Researcher: This site on a bacterial four helix bundle protein mixes greasy helical surface with charged side chains, so a nanobody has to accommodate both.

The target is: MAKDPSRGEFRKRLYFFTLKLIEFIDQLPKDNVSQRIGDELFGSGTSVISSYIEASAATSTKEINIHTIASLKYANECKLWLALVRDSKRAKPEKVKWFLDELDDISKILADSIKK

The starting nanobody is: QVQLQESGGGLVQPGGSLRLSCAASGDFSSVQFVGWYRQAPGHQRELVAVKIGGVLLIYTESVKGRFTISRDNARKMVYLQMNSLKPEDTAVYYCNARSRRPGGGSSRWYSYWGQGTQVTVSS

Modeller: The structures and binding effects are all model predictions, and experiments might show otherwise. Numbering runs sequentially along each chain, without an antibody scheme. Each trial edits the best design so far, the reference.

Researcher: The binder's Tyr59, in CDR2, grazes target Tyr15 and Leu19. Should Y59F go into affinity maturation?

Modeller: Optional; predicted binding seems unaffected, so the reference stays. Phe59 grazes the same pair, suggesting that the hydroxyl adds little.

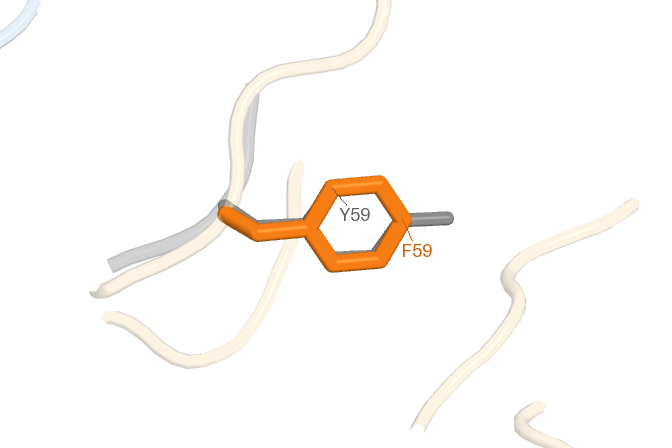
Y59F, with the old side chain gray and the new orange; target residues, otherwise blue, are too distant to draw. These views use one predicted model apiece and draw its polar contacts as dashes; the discussion ignores those that don't recur across predictions.

Researcher: Arg98 in CDR3 forms a salt bridge with target Asp39 and rests against Phe42. Would R98K leave binding unaffected?

Modeller: No, binding is predicted to drop. Lys98 keeps both contacts, though binder Arg100 stops packing against target Tyr74. Charge alone seems insufficient; arginine's reach and flat guanidinium group may fit better.

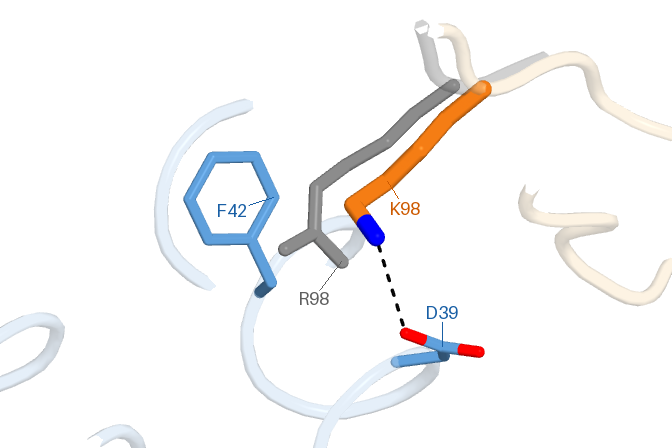
R98K beside target Asp39 and Phe42.

Researcher: Ser111 in CDR3 just brushes target Asp39. Does S111H bind more tightly or more loosely?

Modeller: More loosely, by prediction. His111 still only brushes Asp39, but the pose shifts, and binder Phe33 and Val55 lose their packing on target Thr46 and Ile53. The larger ring may be hard to accommodate.

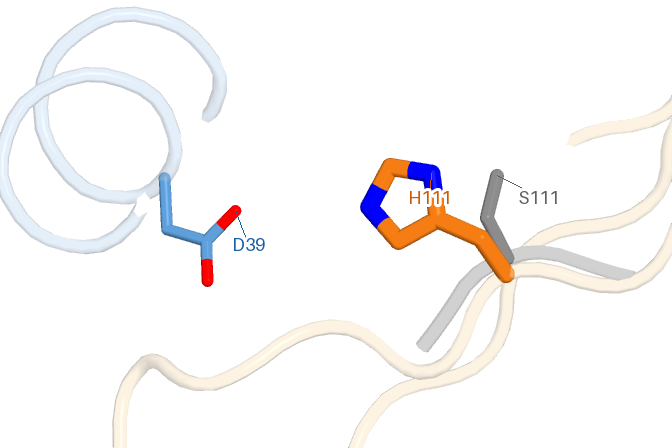
S111H near target Asp39, with the old binder laid onto the new pose.

Researcher: Leu56 in CDR2 nestles against target Tyr15, Ile49 and Ile53. Should L56F go forward?

Modeller: No; it seems to undermine modelled binding. Phe56 meets the same three residues, but binder Val55 loses target Ile53, and binder Leu47 its backbone hydrogen bond to target Asp26. Perhaps the ring is too bulky.

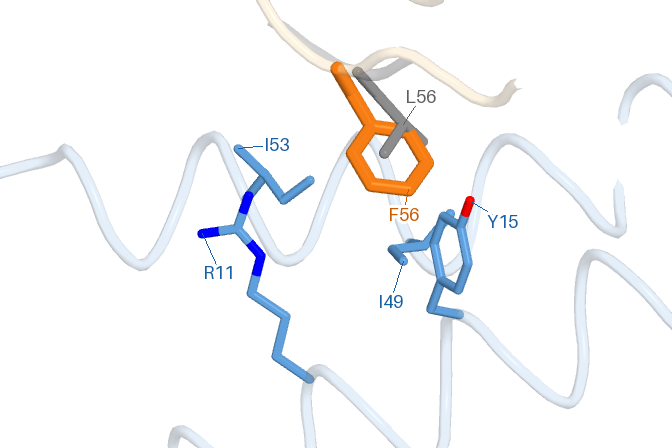
L56F among target Arg11, Tyr15, Ile49 and Ile53.

Researcher: Would L56G, at that same hydrophobic patch, leave binding unchanged?

Modeller: No, predicted binding falls. Gly56 scarcely reaches target Ile53 and loses the other two partners. New contacts elsewhere apparently cannot replace the surface that leucine buries.

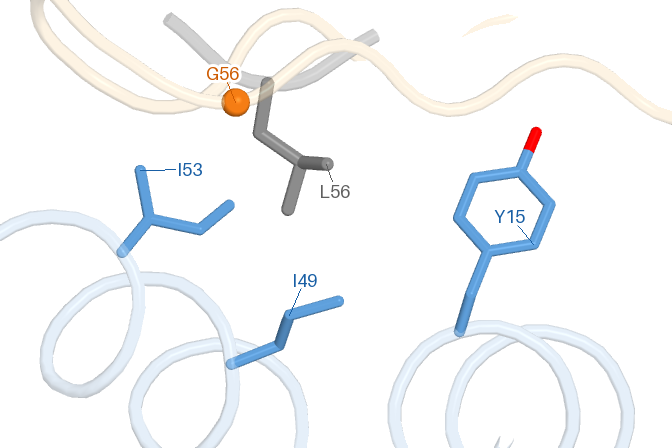
L56G with target Tyr15, Ile49 and Ile53.

Researcher: Trp109 in CDR3 lies against target Glu40 and Gly43, with backbone hydrogen bonds to Arg36 and Glu40. Is W109R tighter or looser?

Modeller: Far looser in the prediction, with no reliable placement of the binder from which to read contacts. Glycine leaves room on a helix face, which a broad indole probably covers better than a flexible, charged chain.

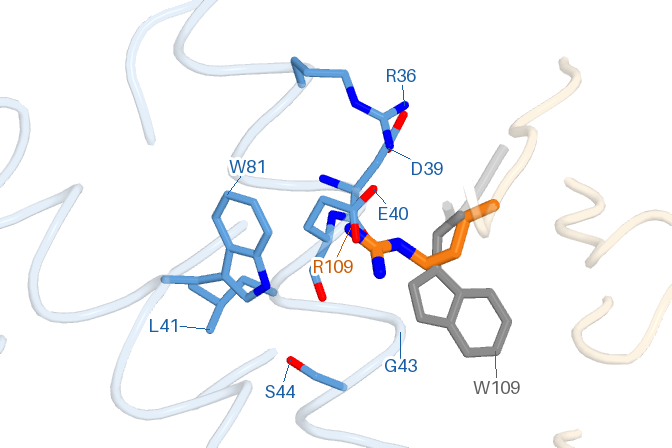
W109R laid onto the earlier pose, with target Arg36, Asp39, Glu40, Leu41, Gly43, Ser44 and Trp81.

Researcher: Val55 in CDR2 leans on target Ile53. Is V55I worth including?

Modeller: Optional; computed binding is about the same, and the starting design remains the reference. Ile55 keeps that contact, and its extra carbon apparently adds little.

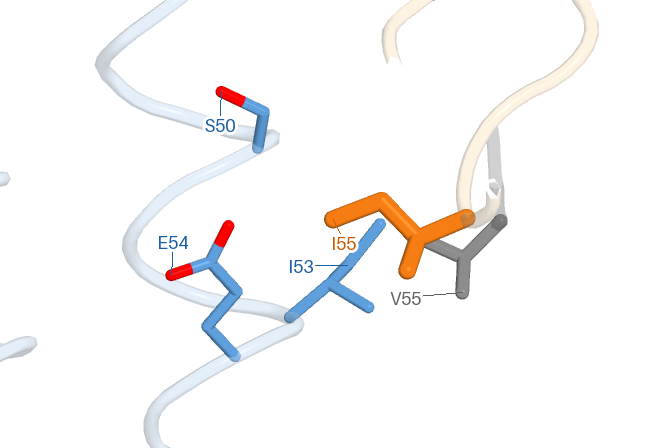
V55I beside target Ser50, Ile53 and Glu54.

Researcher: Gly54 in CDR2 has no consistent target contact. Is it true that G54D would make no difference?

Modeller: No, predicted binding rises, and this becomes the reference. Asp54 has no consistent contact either, but binder Val50 and Val55 gain packing on target Phe42 and Glu54, respectively, while binder Ile58 leaves target Thr18. Replacing a flexible glycine may help indirectly by settling the loop.

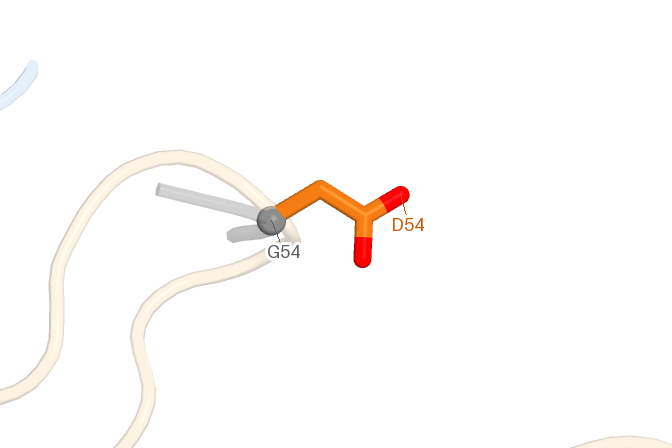
G54D, with no target residue near enough to draw.

Researcher: Arg100 in CDR3 packs against and hydrogen-bonds to target Tyr74, near the similarly charged Lys73. Does R100A tighten or loosen binding?

Modeller: It loosens predicted binding greatly. Ala100 makes no lasting contact, and binder Ile58 loses target Ile22. Losing most of the side chain seems to outweigh any relief from charge repulsion.

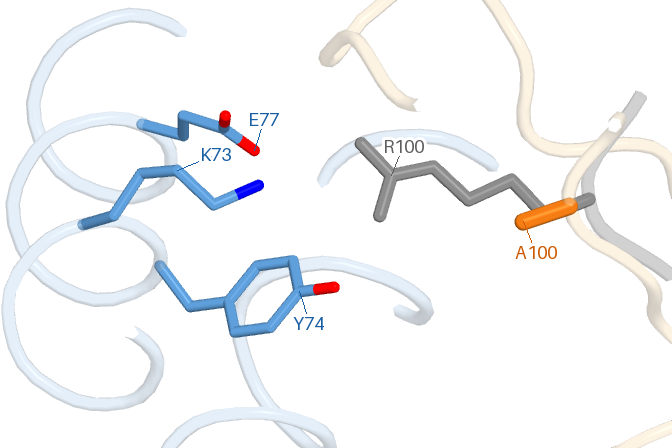
R100A with target Lys73, Tyr74 and Glu77.

Researcher: Gly53 in CDR2 has no regular partner on the target. Should G53R go forward?

Modeller: Yes; it seems to boost modelled binding, and joins G54D in the reference. Arg53 hydrogen-bonds to target Ser50, so the gain plausibly comes from reaching a polar group that glycine cannot.

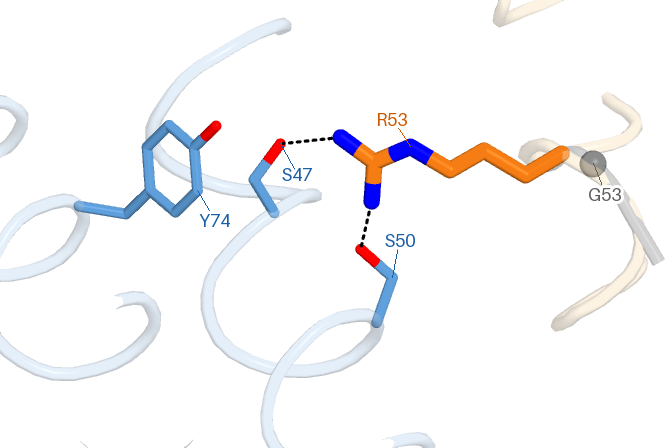
G53R near target Ser47, Ser50 and Tyr74.

Researcher: Phe33 in CDR1 now presses on target Phe42, Gly43 and Thr46. Would F33N leave binding unaffected?

Modeller: No, binding is expected to rise, and the reference takes this edit too. Asn33 only skims Phe42 and Thr46, but binder Ile52 gains Phe42, and binder Arg53 forms a salt bridge with target Glu54. Binder Ile58 trades target Ile22 for Tyr15. Removing the ring may let CDR2 seat better.

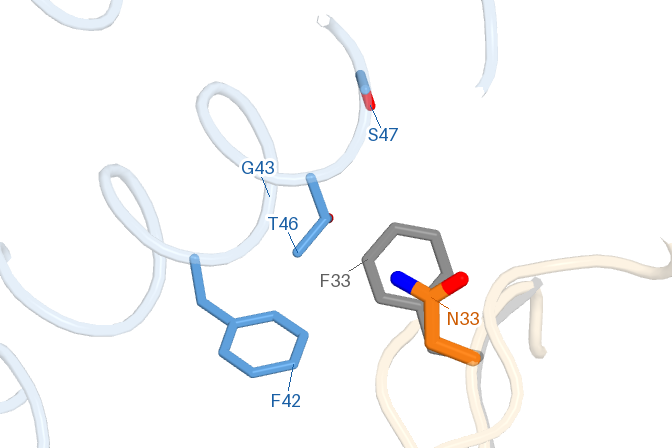
F33N beside target Phe42, Gly43, Thr46 and Ser47.

Researcher: Binder Leu56 still contacts target Tyr15, Ile49 and Ile53. Is L56I tighter or looser?

Modeller: Neither; it is predicted to bind about as well, so leucine stays. Ile56 keeps both isoleucines but loses Tyr15. Gains nearby may compensate: binder Ile58 reaches target Thr18 and Leu19, and binder Tyr59 makes a backbone hydrogen bond with Tyr15.

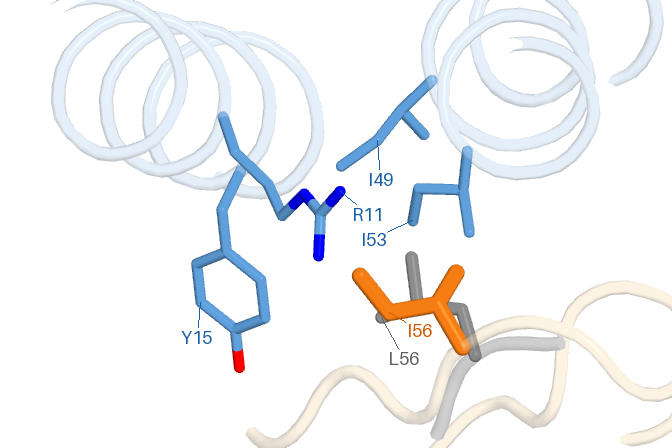
L56I among target Arg11, Tyr15, Ile49 and Ile53.

Researcher: Should R100Y go in, replacing the binder arginine that engages target Tyr74?

Modeller: Optional; predicted binding seems unaffected, and the reference stands. Tyr100 has no persistent target contact, so the contacts do not explain why it fares differently from alanine.

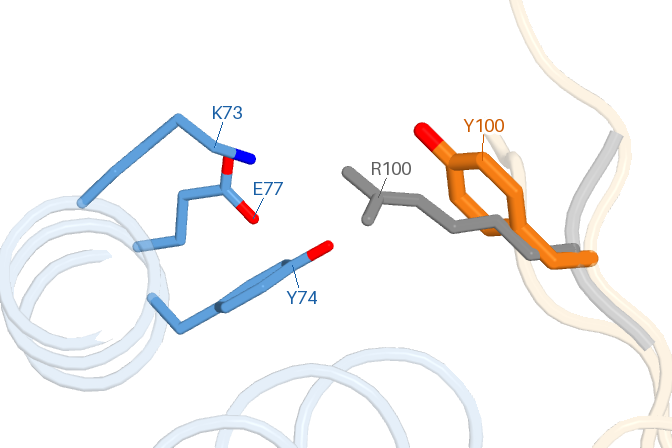
R100Y with target Lys73, Tyr74 and Glu77.

Researcher: Gln32 in CDR1 makes no stable contact with the target. Would Q32K leave binding as it is?

Modeller: Yes, essentially unaffected in the model, so glutamine stays. Lys32 also finds no stable partner, which probably leaves its charge little to do.

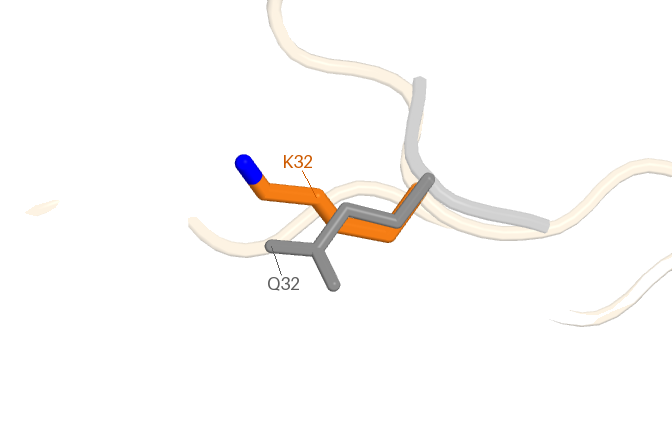
Q32K, with no target residue within drawing range.

Researcher: Binder Asn33 lightly touches target Phe42 and Thr46. Does N33I bind more tightly or more loosely?

Modeller: Neither, by prediction, and Asn33 is kept. Ile33 packs against Phe42, while binder Ile52 loses that contact, binder Ile58 loses target Tyr15, and binder Arg100 loses its hydrogen bond to target Tyr74. Since isoleucine matches asparagine, being smaller than phenylalanine may matter more than polarity.

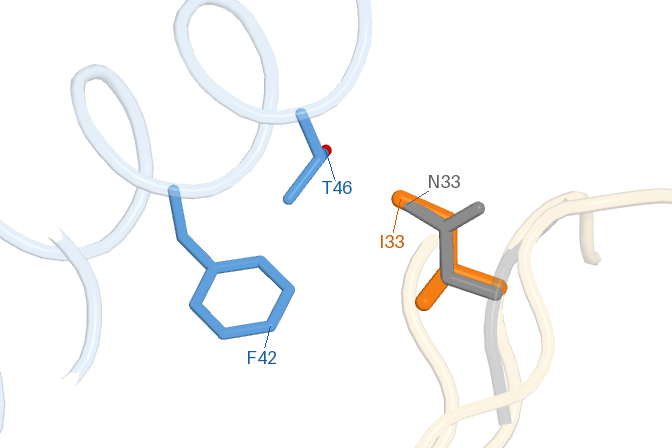
N33I beside target Phe42 and Thr46.

Researcher: Binder Arg100 sits against target Tyr74, near Lys73. Does R100L belong in the maturation round?

Modeller: Optional; computed binding holds about level, and arginine stays. Leu100 only grazes Tyr74, while binder Arg108 gains packing on target Arg36. Arginine, tyrosine and leucine may share useful bulk that alanine lacks. However, the alanine trial precedes G53R/F33N, which could make this position more forgiving.

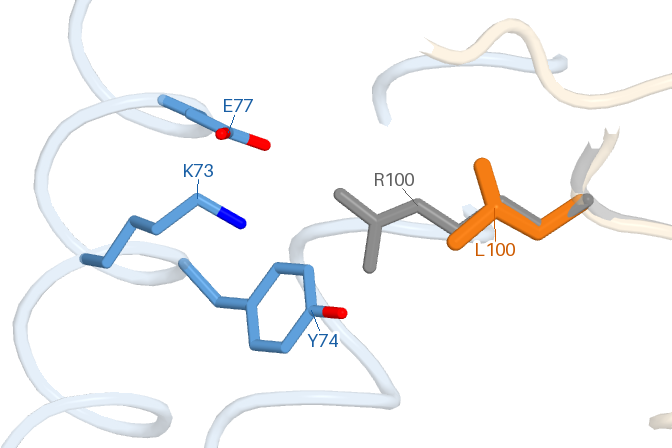
R100L with target Lys73, Tyr74 and Glu77.

Researcher: Ile58 in CDR2 rests on target Tyr15. Would I58W leave binding unaffected?

Modeller: No, predicted binding drops. Trp58 reaches target Leu19 and Ile22 instead, but binder Leu47 loses Ile22, and binder Leu56 loses target Ile49 and Ile53. The large ring seems to gain contacts at its neighbours' expense.

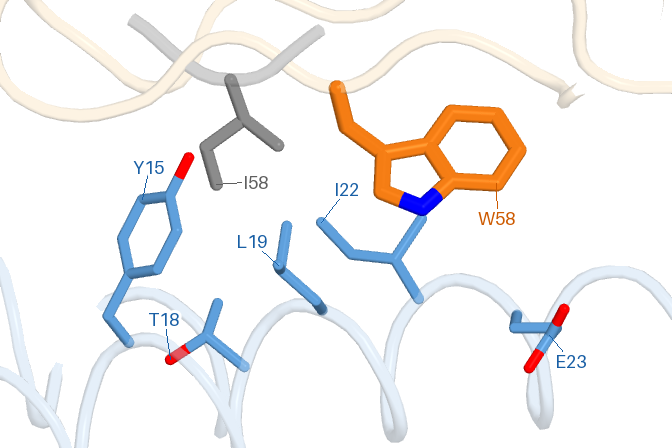
I58W among target Tyr15, Thr18, Leu19, Ile22 and Glu23.

Researcher: Which design comes out best overall?

Modeller: G53R/G54D/F33N, which is predicted to bind far better than the start and has a confidently modelled interface.

Its sequence is: QVQLQESGGGLVQPGGSLRLSCAASGDFSSVQNVGWYRQAPGHQRELVAVKIRDVLLIYTESVKGRFTISRDNARKMVYLQMNSLKPEDTAVYYCNARSRRPGGGSSRWYSYWGQGTQVTVSS

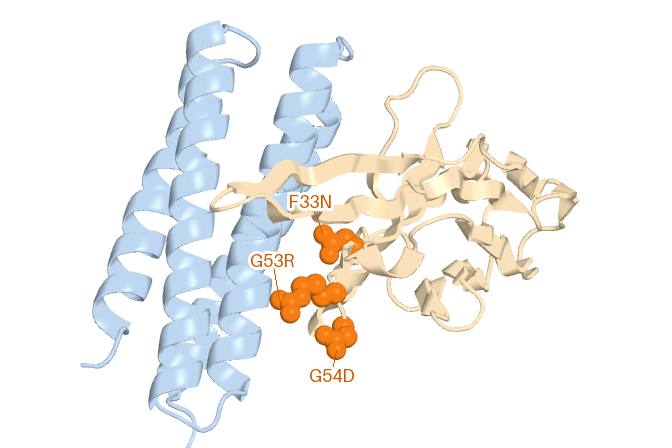
The whole final complex, with the target pale blue, the binder pale orange and the G53R/G54D/F33N side chains as orange spheres.

Researcher: What does this target want from a binder?

Modeller: The predictions favor medium-sized aliphatic side chains on its hydrophobic surface: leucine or isoleucine at binder position 56 against target Ile49 and Ile53, and Ile58 against target Tyr15. Framework Leu47 covers target Ile22, while binder Val50 and Ile52 meet target Phe42. In CDR3, they favor Trp109 over target Glu40 and Gly43, and Arg98 paired with target Asp39.

They also favor binder Arg53 within reach of target Ser50 and Glu54, aspartate at binder position 54 despite the nearby like charge of that glutamate, and a modest side chain, asparagine or isoleucine, at 33. Position 100 accepts arginine, tyrosine or leucine.

On the binder, they argue against adding large rings at 56, 58 or 111, keeping phenylalanine at 33, and trimming 56 to glycine or 100 to alanine. Nor do they favor lysine at 98 or arginine at 109: even beside the target's acidic residues, shape appears to matter along with charge.